Antibody Fv design against a MazF family toxin

Target, the MazF family toxin of a Bacillota toxin-antitoxin system: MGDICYIDFGEAYVSEIGYQHFGIILAFFHNKAFVVPMSGNHTAYVQAYSKDNPNGKRHLMRLGKVEGMNKESVLFINDAKFINTARIIDVKAHLSRQSELFKEIKQRVIKCLE

Starting Fv: VH: QVQLVQSGAEVKKPGSSVKVSCKASGGSISKQYISWVRQAPGQGLEWMGWILPEDDITNYAQKFQGRVIITADESSNTAYMELNSLKSEDTAVYYCAKSLVKIDKNGWIFFILALDIWGQGTMVTVSS VL: DIVLTQTPLSLPVSLGDQASISCRSSQSYNDGFGNNYLHWYLQKPGQSPKLLIYKVSNRFSGVPDRFSGSGSGTDFTLKISRVEAEDLGVYFCSQLGRFRRTTFGAGTKLELK

Computed backbone of the complex, before any changes:
Amino acid sequence: MGDICYIDFGEAYVSEIGYQHFGIILAFFHNKAFVVPMSGNHTAYVQAYSKDNPNGKRHLMRLGKVEGMNKESVLFINDAKFINTARIIDVKAHLSRQSELFKEIKQRVIKCLE
Amino acid sequence: QVQLVQSGAEVKKPGSSVKVSCKASGGSISKQYISWVRQAPGQGLEWMGWILPEDDITNYAQKFQGRVIITADESSNTAYMELNSLKSEDTAVYYCAKSLVKIDKNGWIFFILALDIWGQGTMVTVSS
Amino acid sequence: DIVLTQTPLSLPVSLGDQASISCRSSQSYNDGFGNNYLHWYLQKPGQSPKLLIYKVSNRFSGVPDRFSGSGSGTDFTLKISRVEAEDLGVYFCSQLGRFRRTTFGAGTKLELK
Repeated sequence: MGDICYIDFGEAYVSEIGYQHFGIILAFFHNKAFVVPMSGNHTAYVQAYSKDNPNGKRHLMRLGKVEGMNKESVLFINDAKFINTARIIDVKAHLSRQSELFKEIKQRVIKCLE
Repeated sequence: QVQLVQSGAEVKKPGSSVKVSCKASGGSISKQYISWVRQAPGQGLEWMGWILPEDDITNYAQKFQGRVIITADESSNTAYMELNSLKSEDTAVYYCAKSLVKIDKNGWIFFILALDIWGQGTMVTVSS
Repeated sequence: DIVLTQTPLSLPVSLGDQASISCRSSQSYNDGFGNNYLHWYLQKPGQSPKLLIYKVSNRFSGVPDRFSGSGSGTDFTLKISRVEAEDLGVYFCSQLGRFRRTTFGAGTKLELK
């Protein structure tokens, strides 16, 4: 839990993250992982909610520039899903479960179910 | 500076288990990747796995999956490696080592995982 | 998993010689950010291994500048510009592969002629 992975999400419908993207793992359950997809899409990043953008879209969450990535990253909170762990291509970085950022991501996902 | 001190040499019978300890001083192991590496007499180095204690995450080499258990006790600042179902081929020096990582202000851990600090080694002899 | 092949397995030298040790990986790997996690260690007789070079070419703290690492793709080299007695021992390369798993080469023994 807390790993940023490179994932083959496969084919997707409109508004879903598809094909090879990064995602952050929030949980494992048997042969599946619960992931929040990431993207470097600049338009999504600009539109995302943050303390500096309080009127932004709340289904998007800014991560900023993660060291070693080319672009500023945004999480697609409302595209969080279970995937088969076989879709995971590699692990690129780790976010500690004790960090405030990890706790915030988890809370944003939970709030989608409320 | 972190230092790693391992438990003493052990002699074991085939089929038994061994648990080697690795106590850290001069720093906490909580945010450190602690690896275990073994070396049979006259042979090269063989990576066995690592633990990240803070998140209780382990990773094992495929060869040892199912036989090795790596744990950590943050309160005693000690990592452990247990190897089960010992065979004579498991006779080796077992090392613990601290991995080099970079941690940013937001809690991201970026891998390097070079082994920068090593314990003194623990000889485990498996003989009948 | 990545297999690392070191050559030569034994390298006889005289003190003051230049030495070159090769490490070849079975497949090219990097972290997708351009980093290559190929590391070099020295193990002197009766001692634990010590880190010399990390990420191909970065000397670890306290390592003399006569040690240098280079390479890319699948081919990596450790060079010692002038071998000293304290440099004798076994050199290992290692590579961080997929899923943060590590492999080691078989080692190269640097020894006096």

The site centres on the target's strand from Ile89 to Leu95, the loop after it, and a second loop around Val66 to Met69. Heavy CDR-H3 lies along the strand, CDR-H2 meets His94 to Gln98, and light CDR-L1 and CDR-L3 face Asp90, Lys92 and Asp3. Binder residues are labelled heavy or light, and unlabelled residues are the target's. Numbering is sequential along each chain. All structures and outcomes here are computed, and none is measured.

Round 1. The substitutions are heavy F111I + light D31E. Heavy Phe111 rests against Val91 through His94, and light Asp31 hydrogen-bonds to Lys92 through its backbone. Predicted affinity stands far below that of the starting design, which remains the current lead. The variant cannot be placed reliably on the target, and neither substitution can be singled out.

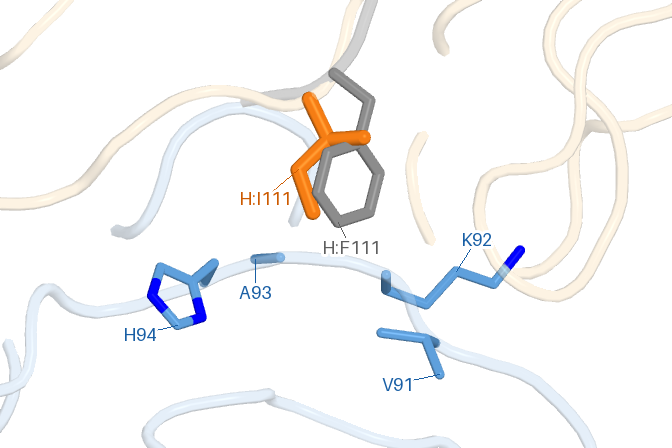
Heavy F111I, with the old side chain gray, the new one orange, and target Val91, Lys92, Ala93 and His94 blue. Here and below, any dashes link polar atoms that lie close in one sampled model; the text goes by what most predictions agree on, which may be fewer bonds.

Round 2. Light N30D changes an asparagine that only grazes Lys92. The variant is modelled as neither stronger nor weaker than the current lead and is set aside. The aspartate has no lasting contact with the target.

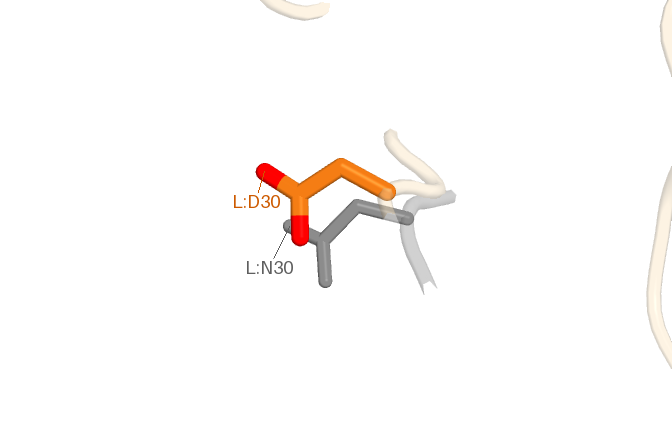
Light N30D, with no target residue near enough to draw.

Round 3. This round combines heavy I57Y + heavy W108D + heavy F111I + light F33L. Heavy Ile57 brushes Met1 and His94, heavy Trp108 covers a largely hydrophobic patch including Ile4, Val66 and Leu95, and heavy Phe111 lies on the strand. Light Phe33 touches Phe22, Gly68, Met69 and Lys92. The variant is predicted to bind more strongly and becomes the current lead. In a shifted pose, heavy Tyr57 hydrogen-bonds to Asp3 and leans on His94, while heavy Asp108 touches Ser99 and forms a backbone hydrogen bond with Ser96. Heavy Ile111 sits among Val66, Gly68, Met69 and Ala93, and light Leu33 keeps the old contacts except Gly68. Light Asp31 gains a salt bridge to Lys92, and the backbone bond to His94 passes from heavy Ile109 to heavy Phe110. The rearranged loop may fit better, though credit cannot be divided. Heavy F111I also appears in round 1, so the accompanying substitutions evidently matter.

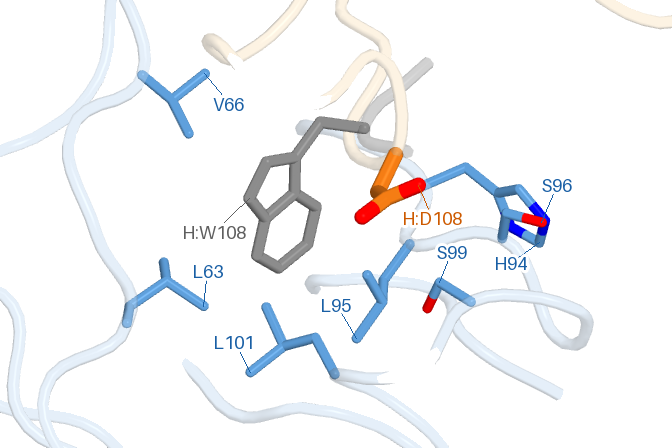
Heavy W108D with target Leu63, Val66, His94, Leu95, Ser96, Ser99 and Leu101.

Round 4. Heavy Y33W + heavy Y57D replaces one tyrosine that skims His94 and another that engages Asp3 and His94. In silico, affinity declines sharply relative to the current lead, and no dependable pose emerges. A carboxylate beside Asp3 could be repelled, although the bulkier tryptophan may also contribute.

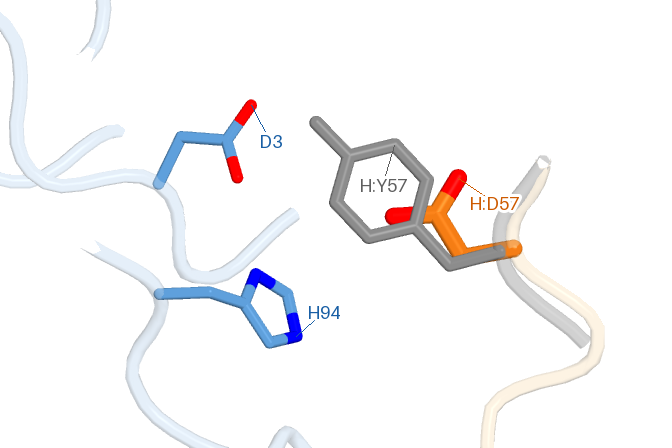
Heavy Y57D, overlaid on the earlier pose, with target Asp3 and His94.

Round 5. The pair is heavy I109V + light F99Y. Heavy Ile109 contacts Leu63, Val66 and Leu95, while light Phe99 lies over Ile89 to Val91. Computed affinity stands far below that of the current lead. The valine has no stable contact, and the tyrosine keeps Asp90 and Val91 but loses Ile89. The heavy Lys102 salt bridge to Glu67 and the heavy Asp108 bond to Ser96 also disappear. Poorer hydrophobic packing at either position is a plausible cause.

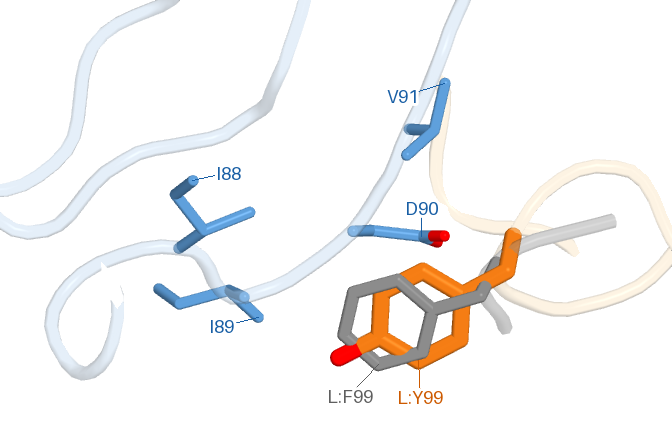
Light F99Y with target Ile88, Ile89, Asp90 and Val91.

Round 6. Heavy L52M alters a leucine in marginal contact with His94. Built from the current lead, the variant is predicted to be much the weaker binder. The methionine reaches Ser96, and heavy Ile109 loses Leu63. These small changes do not explain so large a drop.

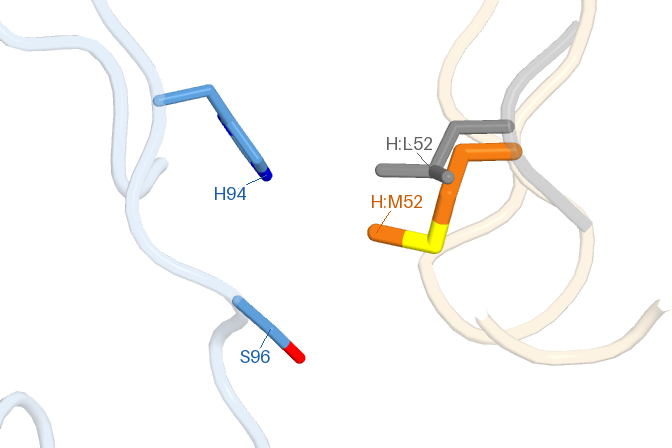
Heavy L52M with target His94 and Ser96.

Round 7. The light chain receives L33F + N35T + R98H + R100P. Light Leu33 touches Phe22, Met69 and Lys92, and light Asn35 grazes Gly68 and Lys92. Light Arg98 rests on Asp90, while light Arg100 contacts Val91 and forms a salt bridge with Asp3. The variant is expected to bind less strongly than the current lead. The pose moves: light Phe33 only brushes Asp8, light Thr35 meets Ile89, light His98 reaches Asn31 and Thr85, and light Pro100 holds no contact. Removing arginines from beside the acidic Asp3 and Asp90 may account for the loss.

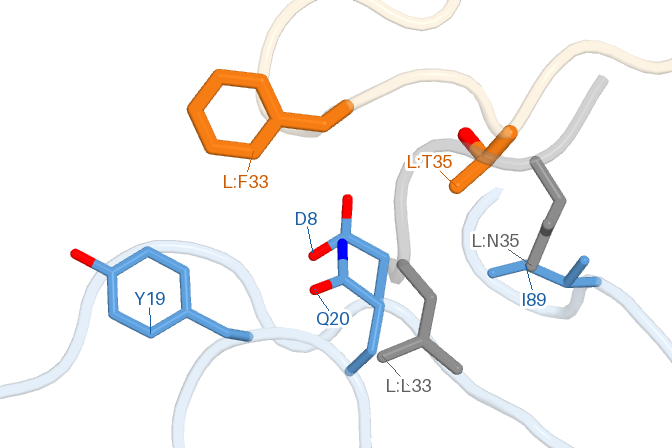
Light L33F + N35T, with the old binder overlaid on the new pose, and target Asp8, Tyr19, Gln20 and Ile89.

Round 8. Heavy E54P + heavy Y57T replaces a glutamate hydrogen-bonded to Ser96 and the tyrosine on Asp3 and His94. Modelled affinity falls steeply from that of the current lead, with no trustworthy pose. Threonine is probably too short to stand in for tyrosine, and proline may distort CDR-H2.

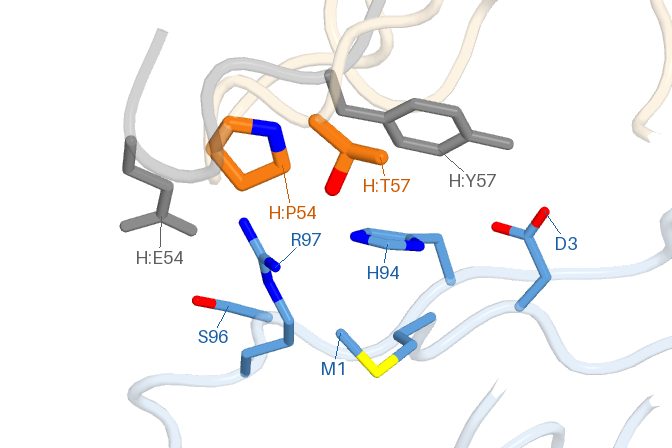
Heavy E54P + Y57T with target Met1, Asp3, His94, Ser96 and Arg97.

Round 9. The substitutions are heavy K102I + light Y29R. Heavy Lys102 forms a salt bridge with Glu67, and light Tyr29 hydrogen-bonds to Asp90. Predicted affinity stands above that of the current lead, and both are carried forward. Light Arg29 forms a salt bridge with Asp90, while heavy Ile102 has no persistent contact. As the pose shifts, heavy Asp108 trades Ser96 and Ser99 for a salt bridge to Lys65. Charge pairing at Asp90 is a likely benefit, but it is not tested alone.

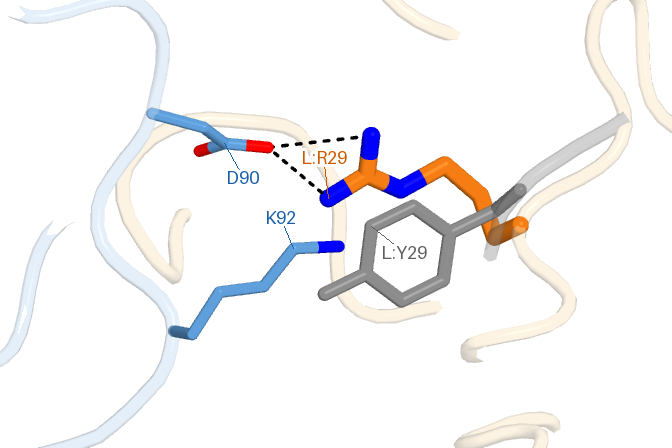
Light Y29R, with the old binder overlaid on the new pose, and target Asp90 and Lys92.

Round 10. Heavy Y57H + heavy F110P changes the tyrosine on Asp3 and His94 and a phenylalanine lying against Glu67. The variant is computed to be a far weaker binder than the current lead, and its placement is uncertain. Histidine may not reach Asp3, and proline lacks the amide hydrogen that helps a backbone pair with a strand.

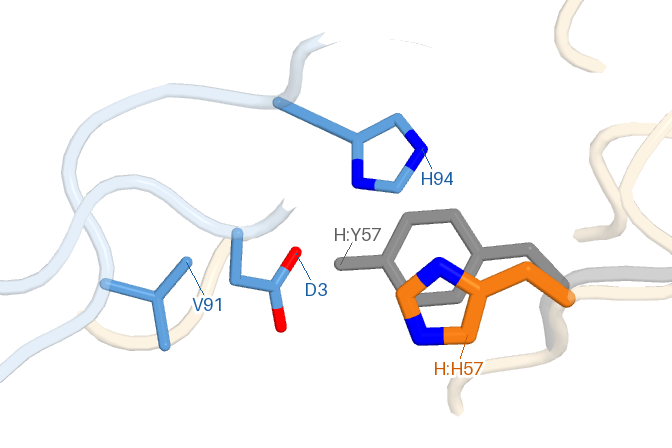
Heavy Y57H, overlaid on the earlier pose, with target Asp3, Val91 and His94.

Round 11. Light N30D is applied to the current lead, where the asparagine has no regular target contact. The variant is predicted to bind more strongly and is kept. The aspartate makes no lasting contact either, so contacts do not explain the gain. Given the neutral result in round 2, one possibility is that it steadies CDR-L1 beside the newly introduced light Arg29.

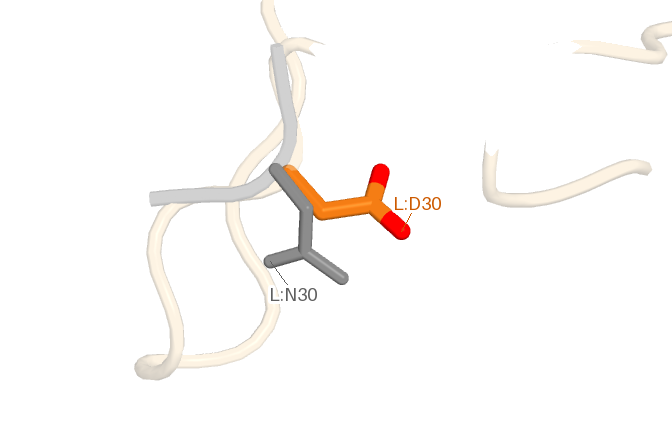
Light N30D, with no target residue within drawing range.

Round 12. The pair is heavy E54I + heavy I103Y. Heavy Glu54 hydrogen-bonds to Ser96 and touches Gln98, whereas heavy Ile103 has no settled contact. In silico, affinity improves, and the variant becomes the current lead. Heavy Ile54 keeps Gln98, and heavy Tyr103 just reaches Val66. A shift in pose brings heavy Leu52 onto His94, heavy Ile102 onto Glu67 and heavy Asp104 onto Val66, while the salt bridges to Lys65 are lost. The added packing may outweigh those charge pairs, and either substitution could be responsible.

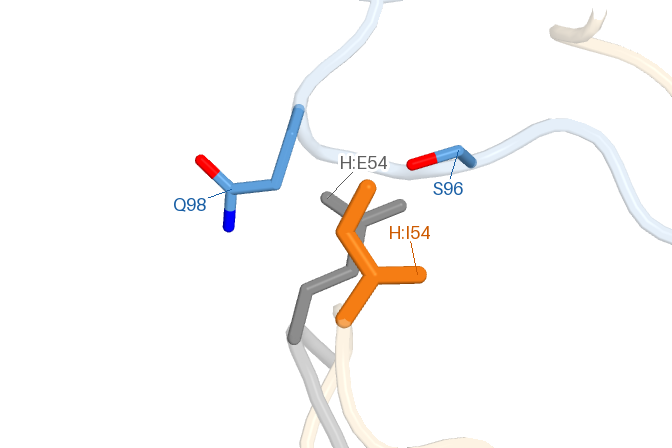
Heavy E54I with target Ser96 and Gln98.

Round 13. Heavy I111D replaces the isoleucine among Val66, Gly68, Met69 and Ala93. Predicted affinity stands far below that of the current lead, and no reliable pose is found. Burying a charge in this nonpolar pocket probably strips away its water without supplying a partner.

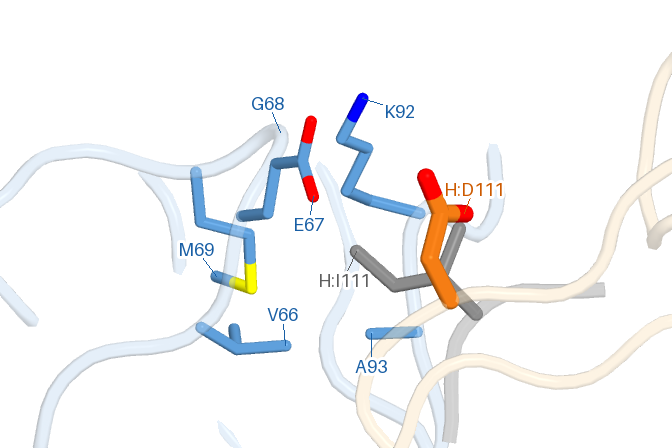
Heavy I111D, overlaid on the earlier pose, with target Val66 to Met69, Lys92 and Ala93.

Round 14. Heavy I109R changes an isoleucine resting on Leu63 and Leu95. The variant is modelled as a weaker binder than the current lead. The arginine finds no stable partner, and the pose shifts, restoring the Lys65 salt bridges but undoing packing gained in round 12. Together with the valine in round 5, this suggests that the position needs both hydrophobicity and enough bulk.

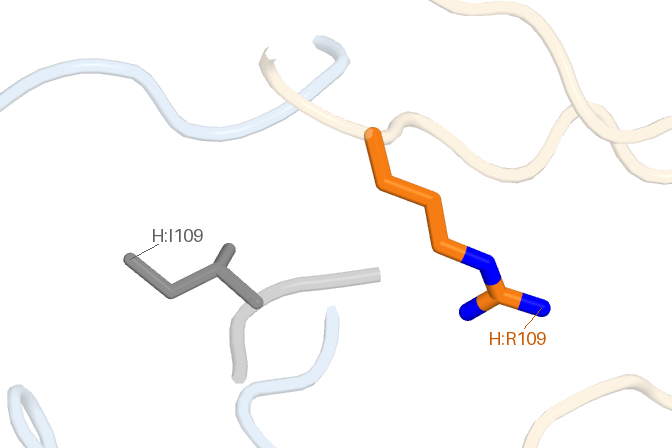
Heavy I109R, with the old binder overlaid on the new pose and no target residue near enough to draw.

Round 15. Light L33F replaces a leucine that touches Phe22. The variant is expected to bind about as strongly as the current lead and is not kept. The ring holds Phe22 and adds Met69 and Asn70, while heavy Ile111 loses Gly68. These changes may offset each other.

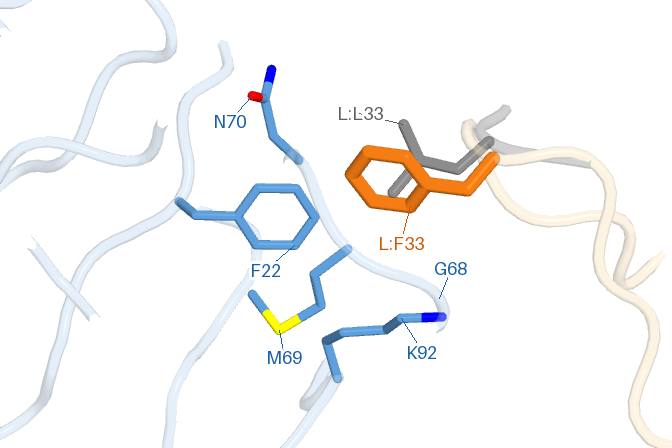
Light L33F with target Phe22, Gly68, Met69, Asn70 and Lys92.

Round 16. This round combines heavy Y57K + heavy D104E + heavy D108L + light R29N. Heavy Tyr57 engages Met1, Asp3 and His94, heavy Asp104 touches Val66, heavy Asp108 meets Ser96 and Ser99, and light Arg29 pairs with Asp90. Computed affinity drops far below that of the current lead, and the pose is unresolved. Losing the tyrosine ring and the Asp90 salt bridge could both matter, but the effects cannot be separated.

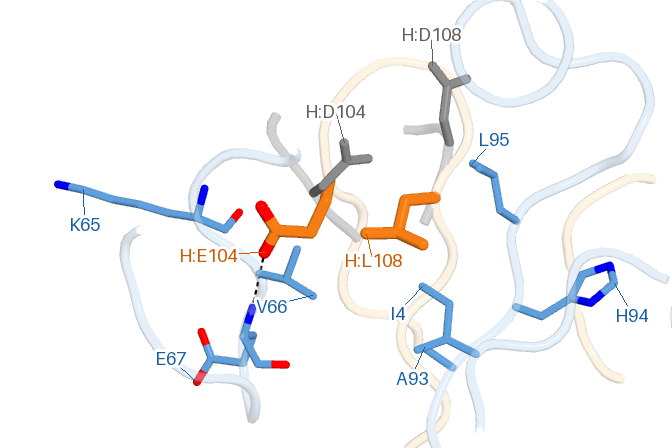
Heavy D108L + D104E with target Ile4, Lys65 to Glu67, and Ala93 to Leu95.

The best design is the lead from round 12, predicted to bind far more strongly than the start. It carries heavy E54I + I57Y + K102I + I103Y + W108D + F111I and light Y29R + N30D + F33L.

Final Fv: VH: QVQLVQSGAEVKKPGSSVKVSCKASGGSISKQYISWVRQAPGQGLEWMGWILPIDDYTNYAQKFQGRVIITADESSNTAYMELNSLKSEDTAVYYCAKSLVIYDKNGDIFIILALDIWGQGTMVTVSS VL: DIVLTQTPLSLPVSLGDQASISCRSSQSRDDGLGNNYLHWYLQKPGQSPKLLIYKVSNRFSGVPDRFSGSGSGTDFTLKISRVEAEDLGVYFCSQLGRFRRTTFGAGTKLELK

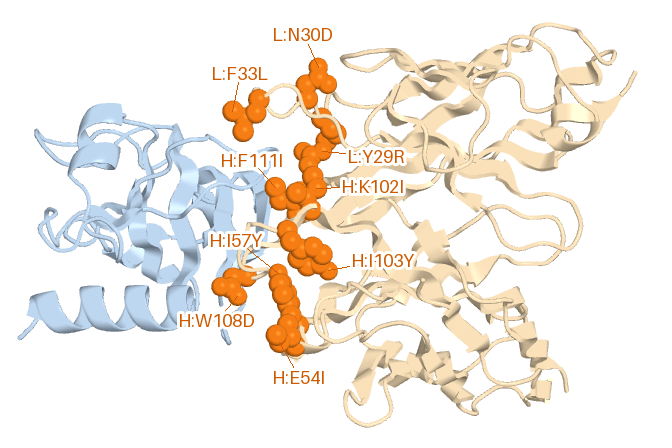
The final complex, with the target pale blue, the binder pale orange, and side chains that differ from the start as orange spheres.

Against this target, the predictions favor a CDR-H3 that combines backbone hydrogen bonds with hydrophobic anchors. In the confidently modelled final interface, heavy Phe110 and heavy Asp108 pair with the backbones of His94 and Ser96. Heavy Ile109 covers Leu63 and Leu95, and heavy Ile111 fills the pocket by Val66, Met69 and Ala93. In CDR-H2, they favor leucine at heavy 52 and tyrosine at heavy 57, spanning Asp3 and His94. Every replacement of that tyrosine is predicted to bind far more weakly, though each comes with other substitutions.

On the light chain, the predictions favor complementary charges: light Arg29 against Asp90, light Arg100 against Asp3, and light Asp31 against Lys92. Light Arg98 and light Phe99 hold the start of the strand, light 33 accepts leucine or phenylalanine, and the value of light Asp30 depends on its background. The clearest things to avoid are charged side chains at heavy 109 or 111 and methionine at heavy 52. Prolines in the contacting loops are also disfavored, on the weaker evidence of combined substitutions.